The target was a protein from Bacilli containing a ribosomal protein eL8/eL30/eS12/Gadd45 domain, a fold commonly associated with RNA recognition. Its site combined two helical stretches with the adjoining loops, and was addressed by a helical minibinder of 92 residues.

Target sequence: MNRTKALNMLGLAMRAGKLVTGEEMTLKEIRNEKAALIILASDAGKNTQKKIKDKSSYYEIPLLDAFSTDEISAAIGKPRMVIGILDQGFARKVQELILG

Starting binder sequence: SRLERKAARYAKKTLRALRKGKIRRALKFAKKLIRAALKNPKDPQGKYYLITFAVLFKVAAPRSPKKERRRLLKAKKELKKAVKKIRKALSQ

The predicted pose of the binder on its target:
């Protein structure tokens, strides 16, 4: 299963400076059309899910909600429910790995 | 609403089929997702699903056999076409 590899790719993207993390910064980069992929924790609260999904729809940015808060936080080394991948190459790799 | 629940259900089925490599089933459910989203263009979740699966089908295509690759790329185009229809409907 490529679940672990996808989470490792998030960690690599973080170290490469290709992520934004947290709701506020992710929403900023969504509005600026710099986010290539949104990662939303599967266990995020209803208000957070609605806010992020509405912006994904409005700005037409793909969104994946396949990982829990704990999984995302462990992968990037910070407690986060929402992250944005800013690089198309990393975004494509994560999407490929989620498909398996 | 009922249409919102249908779109979410078809999105889940599309993803599950795609992850299992059952491309024909994924395409079947993607068509149902498109219909549900077009019937309720004011629901932002429908458009979000269409955008996400257009990208996922694009990603899946080069990993698939040649005949399935062609079908996935065609379905990606239909998903993008539905997004444009929703965008146009909401801008009026």
């Amino acid at each position: 299963m490529n679940r672990t590899k996808a989470l490792n790719m998030l960690g690599l993207a973080m170290r490469a400076g290709k992520l934004v993390t947290g709701e506020e910064m992710t929403l900023k980069e969504i509005r600026n059309e710099k986010a290539a992929l949104i990662i939303l924790a599967s266990d995020a609260g209803k208000n957070t899910q609605k806010k992020i999904k509405d912006k994904s729809s409005y700005y037409e940015i793909p969104l994946l909600d396949a990982f829990s808060t704990d999984e995302i936080s462990a992968a990037i080394g910070k407690p986060r429910m929402v992250i944005g991948i800013l690089d198309q190459g990393f975004a494509r790799k994560v999407q490929e790995l989620i498909l398996g | 609403s009922r249409l919102e629940r249908k779109a979410a259900r078809y999105a889940k089925k599309t993803l599950r089929a795609l992850r299992k490599g059952k491309i024909r089933r994924a395409l079947k459910f993607a068509k149902k997702l498109i219909r549900a989203a077009l019937k309720n263009p004011k629901d932002p979740q429908g458009k979000y699903y269409l955008i996400t699966f257009a990208v996922l089908f694009k990603v899946a295509a080069p990993r698939s056999p040649k005949k399935e690759r062609r079908r996935l790329l065609k379905a990606k185009k239909e998903l993008k076409k539905a997004v444009k229809k929703i965008r146009k409907a909401l801008s009026q």

On one side of the site, the target helix bearing K53, D54, S56 and S57 led into a loop running from E60 to L64. On the other lay the target's C-terminal helix, with Q95, E96, I98 and L99, followed by G100. The binder met this surface mainly through helix 3. All structures and outcomes described here were predicted by a model, and none was measured in an experiment. Each candidate was made by swapping binder residues in the working design, the best design up to that point, and was ranked against it.

The first candidate combined Y48→K and A60→M in helix 3, and it ranked lower than the starting design. Y48 had rested against target K53, S57 and L63, whereas A60 had only grazed target L99. No reliable complex was predicted, so the new contacts were unknown. A lysine may have been repelled by target K53, but its effect could not be separated from that of the methionine.

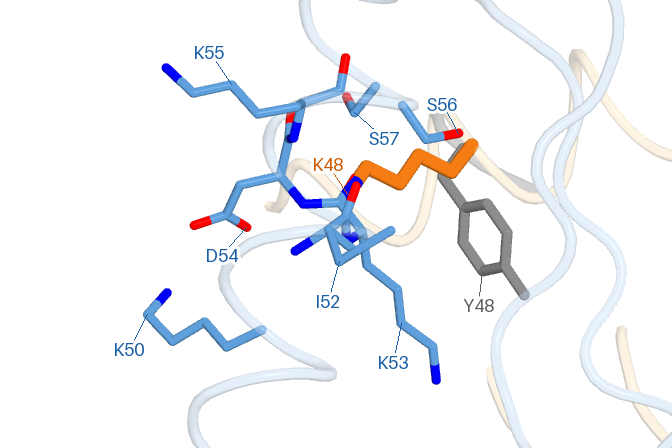
Y48→K laid onto the earlier design's pose, with the old side chain in gray, the new one in orange, and target residues including K53, D54 and S57 in blue. In every panel, a dashed line is a polar contact in that particular model; the text goes by what most predictions agree on, which may be fewer bonds.

Made alone, Y48→L was computed to be unfavorable. Leucine kept the position hydrophobic but removed the broad ring that had covered target K53, S57 and L63, and the binder could no longer be placed with confidence. In this sequence, the interface appeared to rely on the tyrosine.

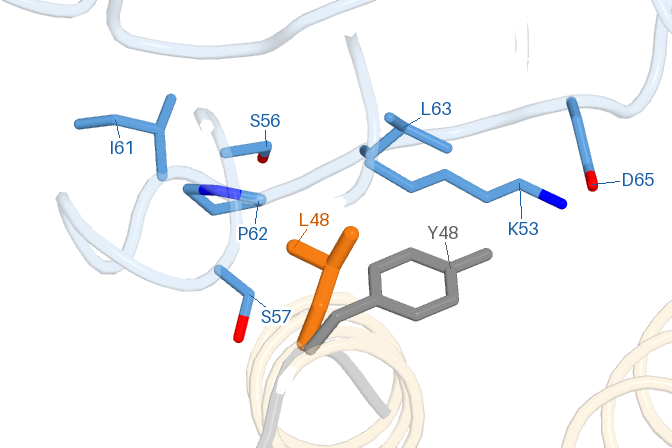
Y48→L beside target K53, S56, S57 and L63.

Pairing P44→A with K47→R, early in helix 3, also lowered the ranking. P44 had lain against target D54 and hydrogen-bonded through its backbone to target S57, while K47 had bonded to the backbone of that serine and formed a salt bridge with target E60. The candidate's pose was uncertain. Since arginine preserved the charge, its different shape or the loss of the rigid proline was the likelier cause.

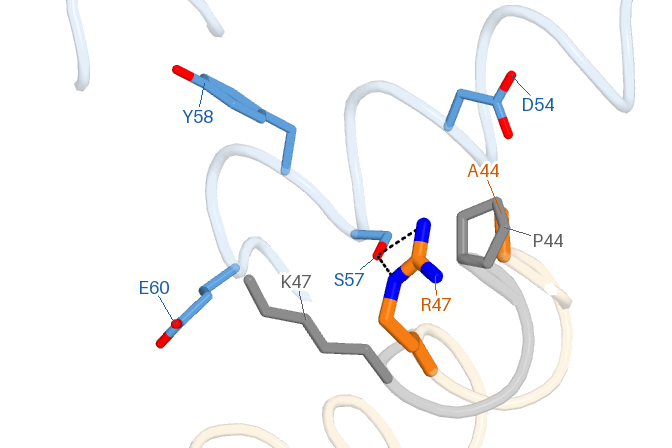
P44→A and K47→R with target D54, S57, Y58 and E60.

A candidate carrying I51→L and L56→R in helix 3 ranked lower. I51 had contacted target E60 and P62, and L56 had met target L99. No dependable arrangement emerged, although a charge beside a target leucine and altered branching against the loop were both plausible liabilities.

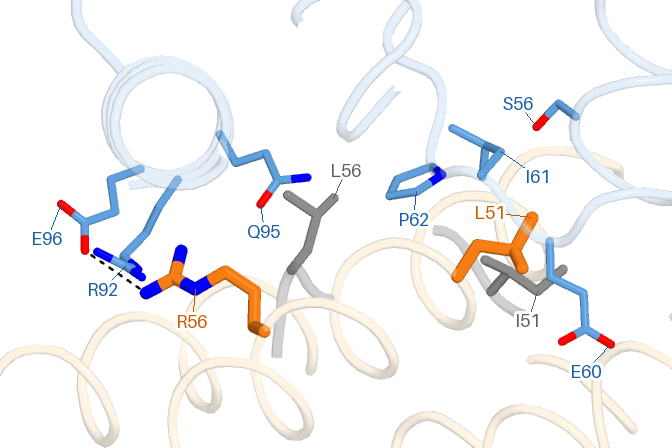
I51→L and L56→R with target E60, P62, Q95 and E96.

The swaps R19→F in helix 1 and R63→G in the loop after helix 3 were together computed to be unfavorable. Both arginines had hydrogen-bonded to the target backbone, R19 at I98 and R63 at E96 and G100. Neither replacement had a side chain capable of such bonds, which may explain why the prediction settled on no clear pose.

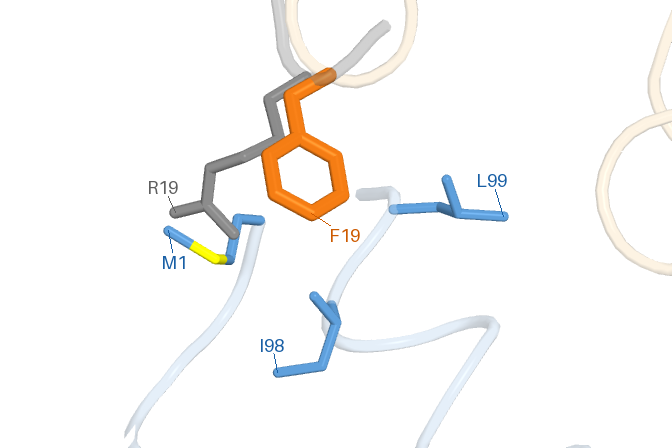
R19→F near target M1, I98 and L99.

With R19→Q in helix 1 and V55→A in helix 3, the next candidate ranked far higher and became the working design. Glutamine retained the hydrogen bond to the backbone of target I98 and added contact with target L99. Alanine, like valine, sat against target P62. Elsewhere, binder I51 gained contact with target I61, while binder V59 lost touch with target L99. The smaller residue at 55 may have let helix 3 settle closer to the target loop, but neither swap was tested alone.

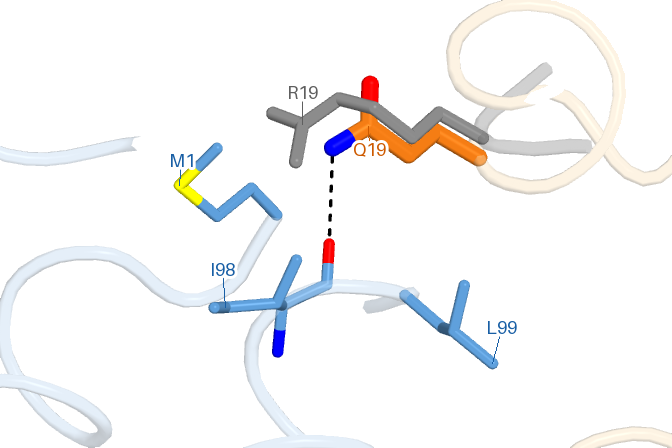
R19→Q near target M1, I98 and L99.

Introducing Q19→E together with K47→L was computed to be strongly unfavorable, and the resulting complex was too uncertain to interpret. Charged glutamate could not donate the hydrogen bond that Q19 had made to the backbone of target I98. Leucine could replace neither the salt bridge from K47 to target E60 nor any side-chain hydrogen bond. Either swap could have contributed.

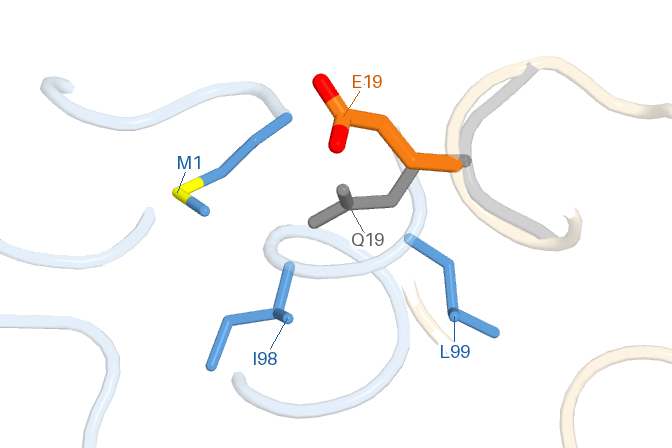
Q19→E laid onto the earlier design's pose, with target M1, I98 and L99.

Two aromatic swaps in helix 3, L56→Y and A60→Y, gave a candidate that ranked lower. Position 56 kept its contacts with target L64 and L99 but exchanged target Q95 for I98, and Y60 pressed against target L99, which alanine had scarcely reached. Farther away, binder Y48 lost a hydrogen bond to target K53. The added bulk may have disturbed the seating of the helix.

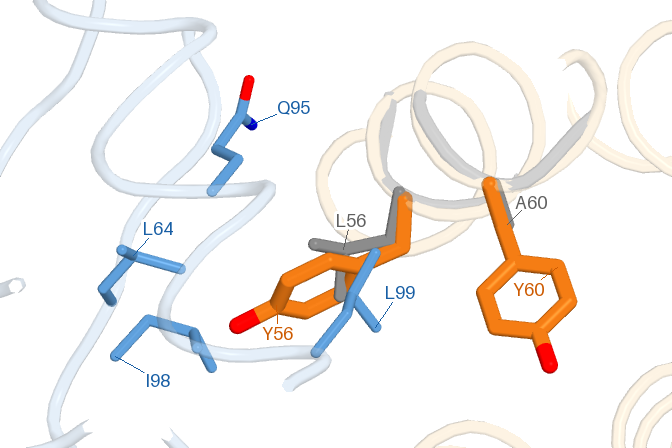
L56→Y and A60→Y with target L64, Q95, I98 and L99.

The combination of L15→M in helix 1 and V83→I in helix 4 was computed to be favorable, and both swaps were carried forward. L15 had brushed target I98 and L99, whereas M15 brushed target L64, and position 83 remained only lightly in touch with target E60. These marginal contacts did not explain the improvement.

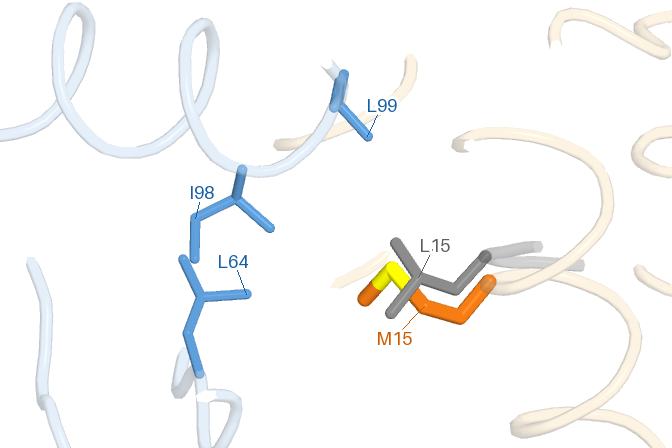
L15→M near target L64, I98 and L99.

A candidate with L18→K in helix 1 and V59→F in helix 3 ranked far lower. L18 had made a hydrophobic contact with target L99, and V59 had fitted against target Q95 and E96. Without a trustworthy pose the cause could only be inferred: lysine brought a charge to a nonpolar contact, and phenylalanine may have been too large for the space beside the target helix.

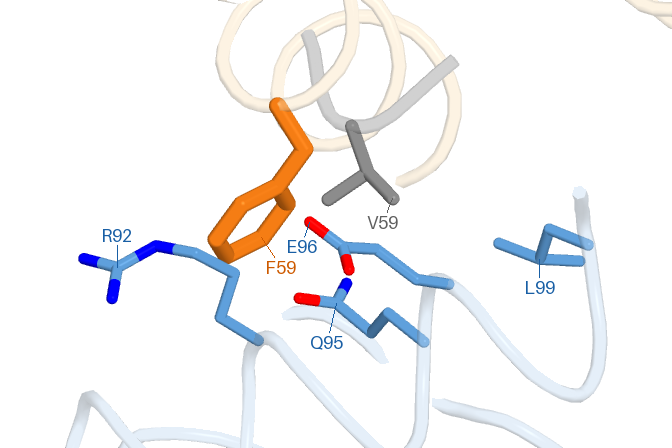
V59→F with target R92, Q95, E96 and L99.

The helix 3 swaps K47→Y and I51→A were likewise computed to be strongly unfavorable. The first removed the charge that had paired with target E60, and the second cut back a side chain that had spanned target S57, E60, I61 and P62. The binder's position became indeterminate, consistent with a loss of support along the target loop.

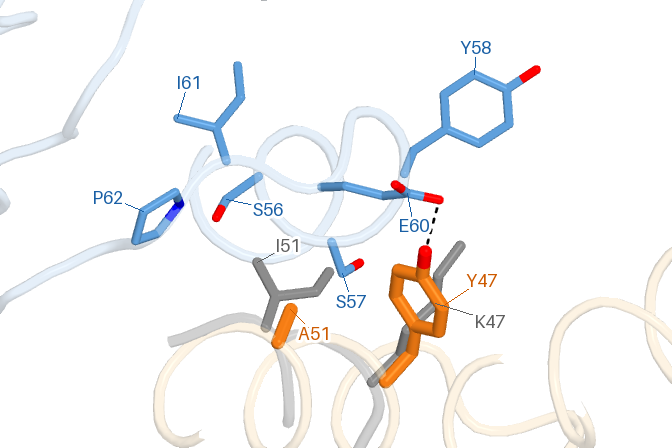
K47→Y and I51→A with target S57, E60, I61 and P62.

Y48→L was then made alone in the current working design, where it ranked higher and was retained. Leucine preserved the tyrosine's contacts with target K53, S57 and L63 and also reached target S56. Binder Q45 gained a hydrogen bond to target K53 and binder T52 came against target P62, although binder R63 lost contact with target L99. The same swap had been unfavorable in the starting design, so its value apparently depended on one or more of the intervening changes. Possibly a helix seated differently with A55 accommodated leucine better than tyrosine.

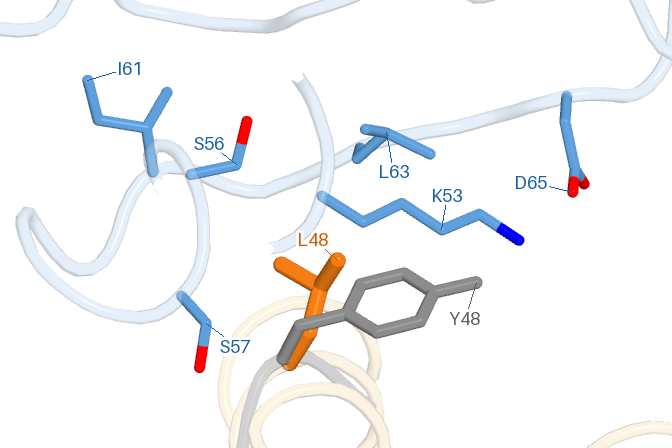
Y48→L among target K53, S56, S57 and L63.

When L18→I was paired with I51→Y, the candidate ranked far lower, and no credible placement was obtained. Isoleucine changed the branching of the side chain that had met target L99, while tyrosine put a large ring where I51 had fitted against target S57, E60, I61 and P62. Crowding at the target loop was a plausible cause, though neither swap was isolated.

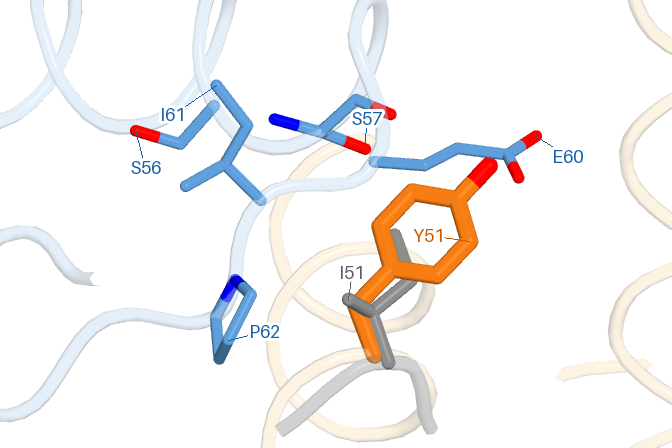
I51→Y laid onto the earlier design's pose, with target S57, E60, I61 and P62.

Combining L48→N with A55→M produced a lower-ranking candidate. Asparagine stayed against target S57 and hydrogen-bonded to target S56 and the backbone of target I61, but gave up target K53 and L63. Methionine still met target P62. Binder V59 regained target L99, while binder Q45 lost its bond to target K53, and binder I51 and T52 parted from target S57 and P62, respectively. The new hydrogen bonds apparently did not compensate for the altered packing.

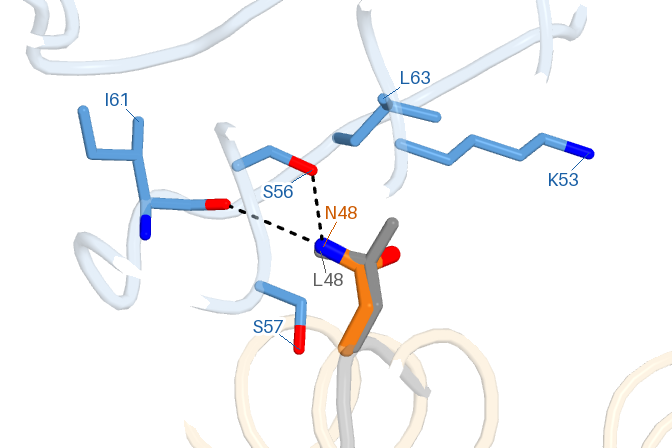
L48→N with target K53, S56, S57, I61 and L63.

Together, L56→N and V59→E were computed to be highly unfavorable. N56 kept target L99 but lost target Q95, and E59 lay against target R92 and Q95 instead of Q95 and E96. In helix 1, binder L18 gained a backbone hydrogen bond with target G100, but binder Q19 left target I98 and L99 for M1. The bond from binder Q45 to target K53 also disappeared. Polar side chains seemed ill suited to this partly hydrophobic face of the target helix.

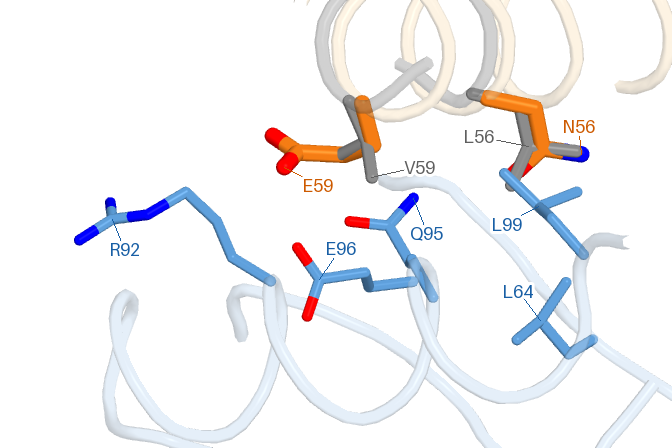
L56→N and V59→E with target R92, Q95, E96 and L99.

The candidate bearing Q45→E and A55→I in helix 3 ranked far lower. Glutamate turned the hydrogen bond with target K53 into a salt bridge, and isoleucine remained on target P62. However, binder I51 lost target S57 and I61, and target L99 gained contact with binder V59 while losing it with binder Q19. This largely reversed the changes that had accompanied R19→Q and V55→A, suggesting that bulk at 55 held the helix away from the loop.

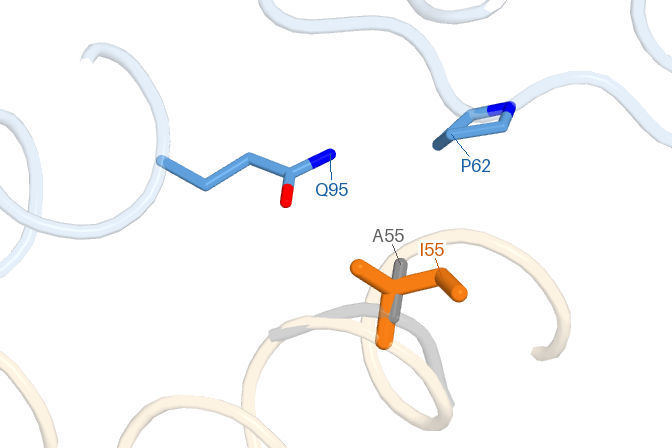
A55→I beside target P62 and Q95.

Making R63→N in the loop and R87→D in helix 4 was computed to be unfavorable. The shorter asparagine lost the hydrogen bonds to the backbone of target E96 and G100 and only skimmed E96. Aspartate replaced a salt bridge to target E60 with a like charge close by. The reduced reach, the repulsion or both probably counted against the candidate.

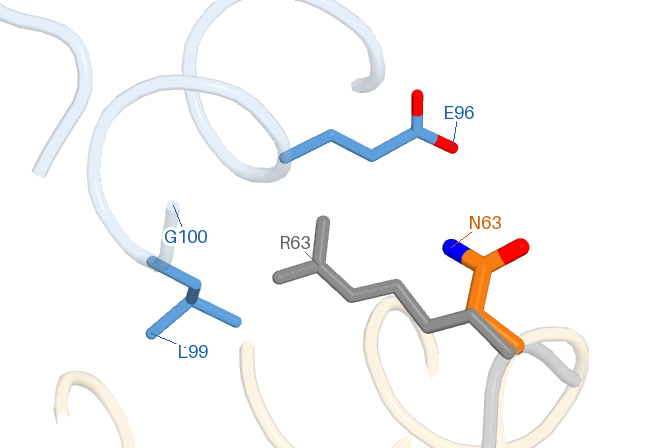
R63→N near target E96, L99 and G100.

With I51→L and V59→S, the design ranked far lower. Leucine kept only target P62 among the isoleucine's partners, and serine hardly reached target R92, whereas valine had rested on target Q95 and E96. The binder shifted, separating its Q45 from target K53 and its T52 from target P62. Shape at 51 may have mattered as much as hydrophobicity, although the serine could equally have been responsible.

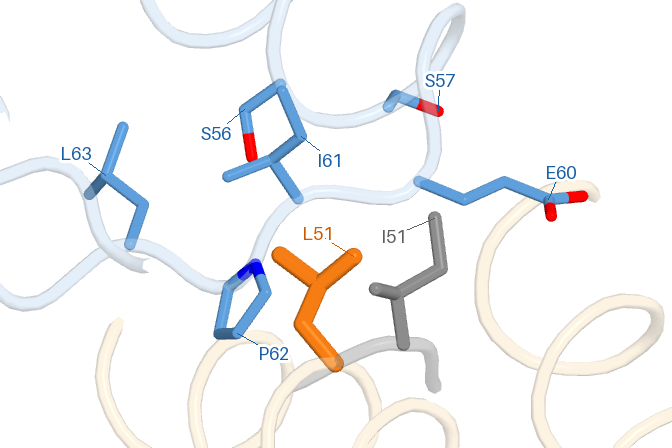
I51→L with target S57, E60, I61 and P62.

The best design overall carried L15→M, R19→Q, Y48→L, V55→A and V83→I. It ranked far higher than the starting design, and its interface was predicted with confidence.

Final binder sequence: SRLERKAARYAKKTMRALQKGKIRRALKFAKKLIRAALKNPKDPQGKLYLITFAALFKVAAPRSPKKERRRLLKAKKELKKAIKKIRKALSQ

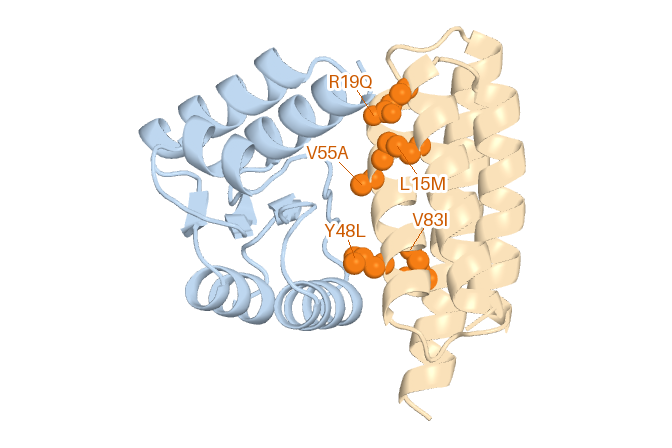
The final complex, with the target in pale blue, the binder in pale orange, and the side chains that differ from the start as orange spheres.

Taken together, the predictions favored a binder whose helix 3 laid compact side chains along the target surface from K53 to L63. This meant isoleucine at 51, a small alanine at 55 over target P62, and leucine at 48, which was preferred to tyrosine only once the other retained swaps were present. Binder T52, never varied, hydrogen-bonded to the backbone of target L63. Against the target's C-terminal helix, the favored binder residues were the aliphatic L18, L56 and V59.

Around this core, the predictions favored positive charges at binder 47 and 87 facing target E60, glutamine at 19 and arginine at 63 as donors to the target's C-terminal backbone, and binder P44 and Q45 beside target D54 and K53. They disfavored candidates with added bulk at 51, 55, 56, 59 or 60, polar or charged residues at the aliphatic positions, or an acid near target E60. Because most swaps came in pairs, these preferences were firmer for the combinations than for any single residue.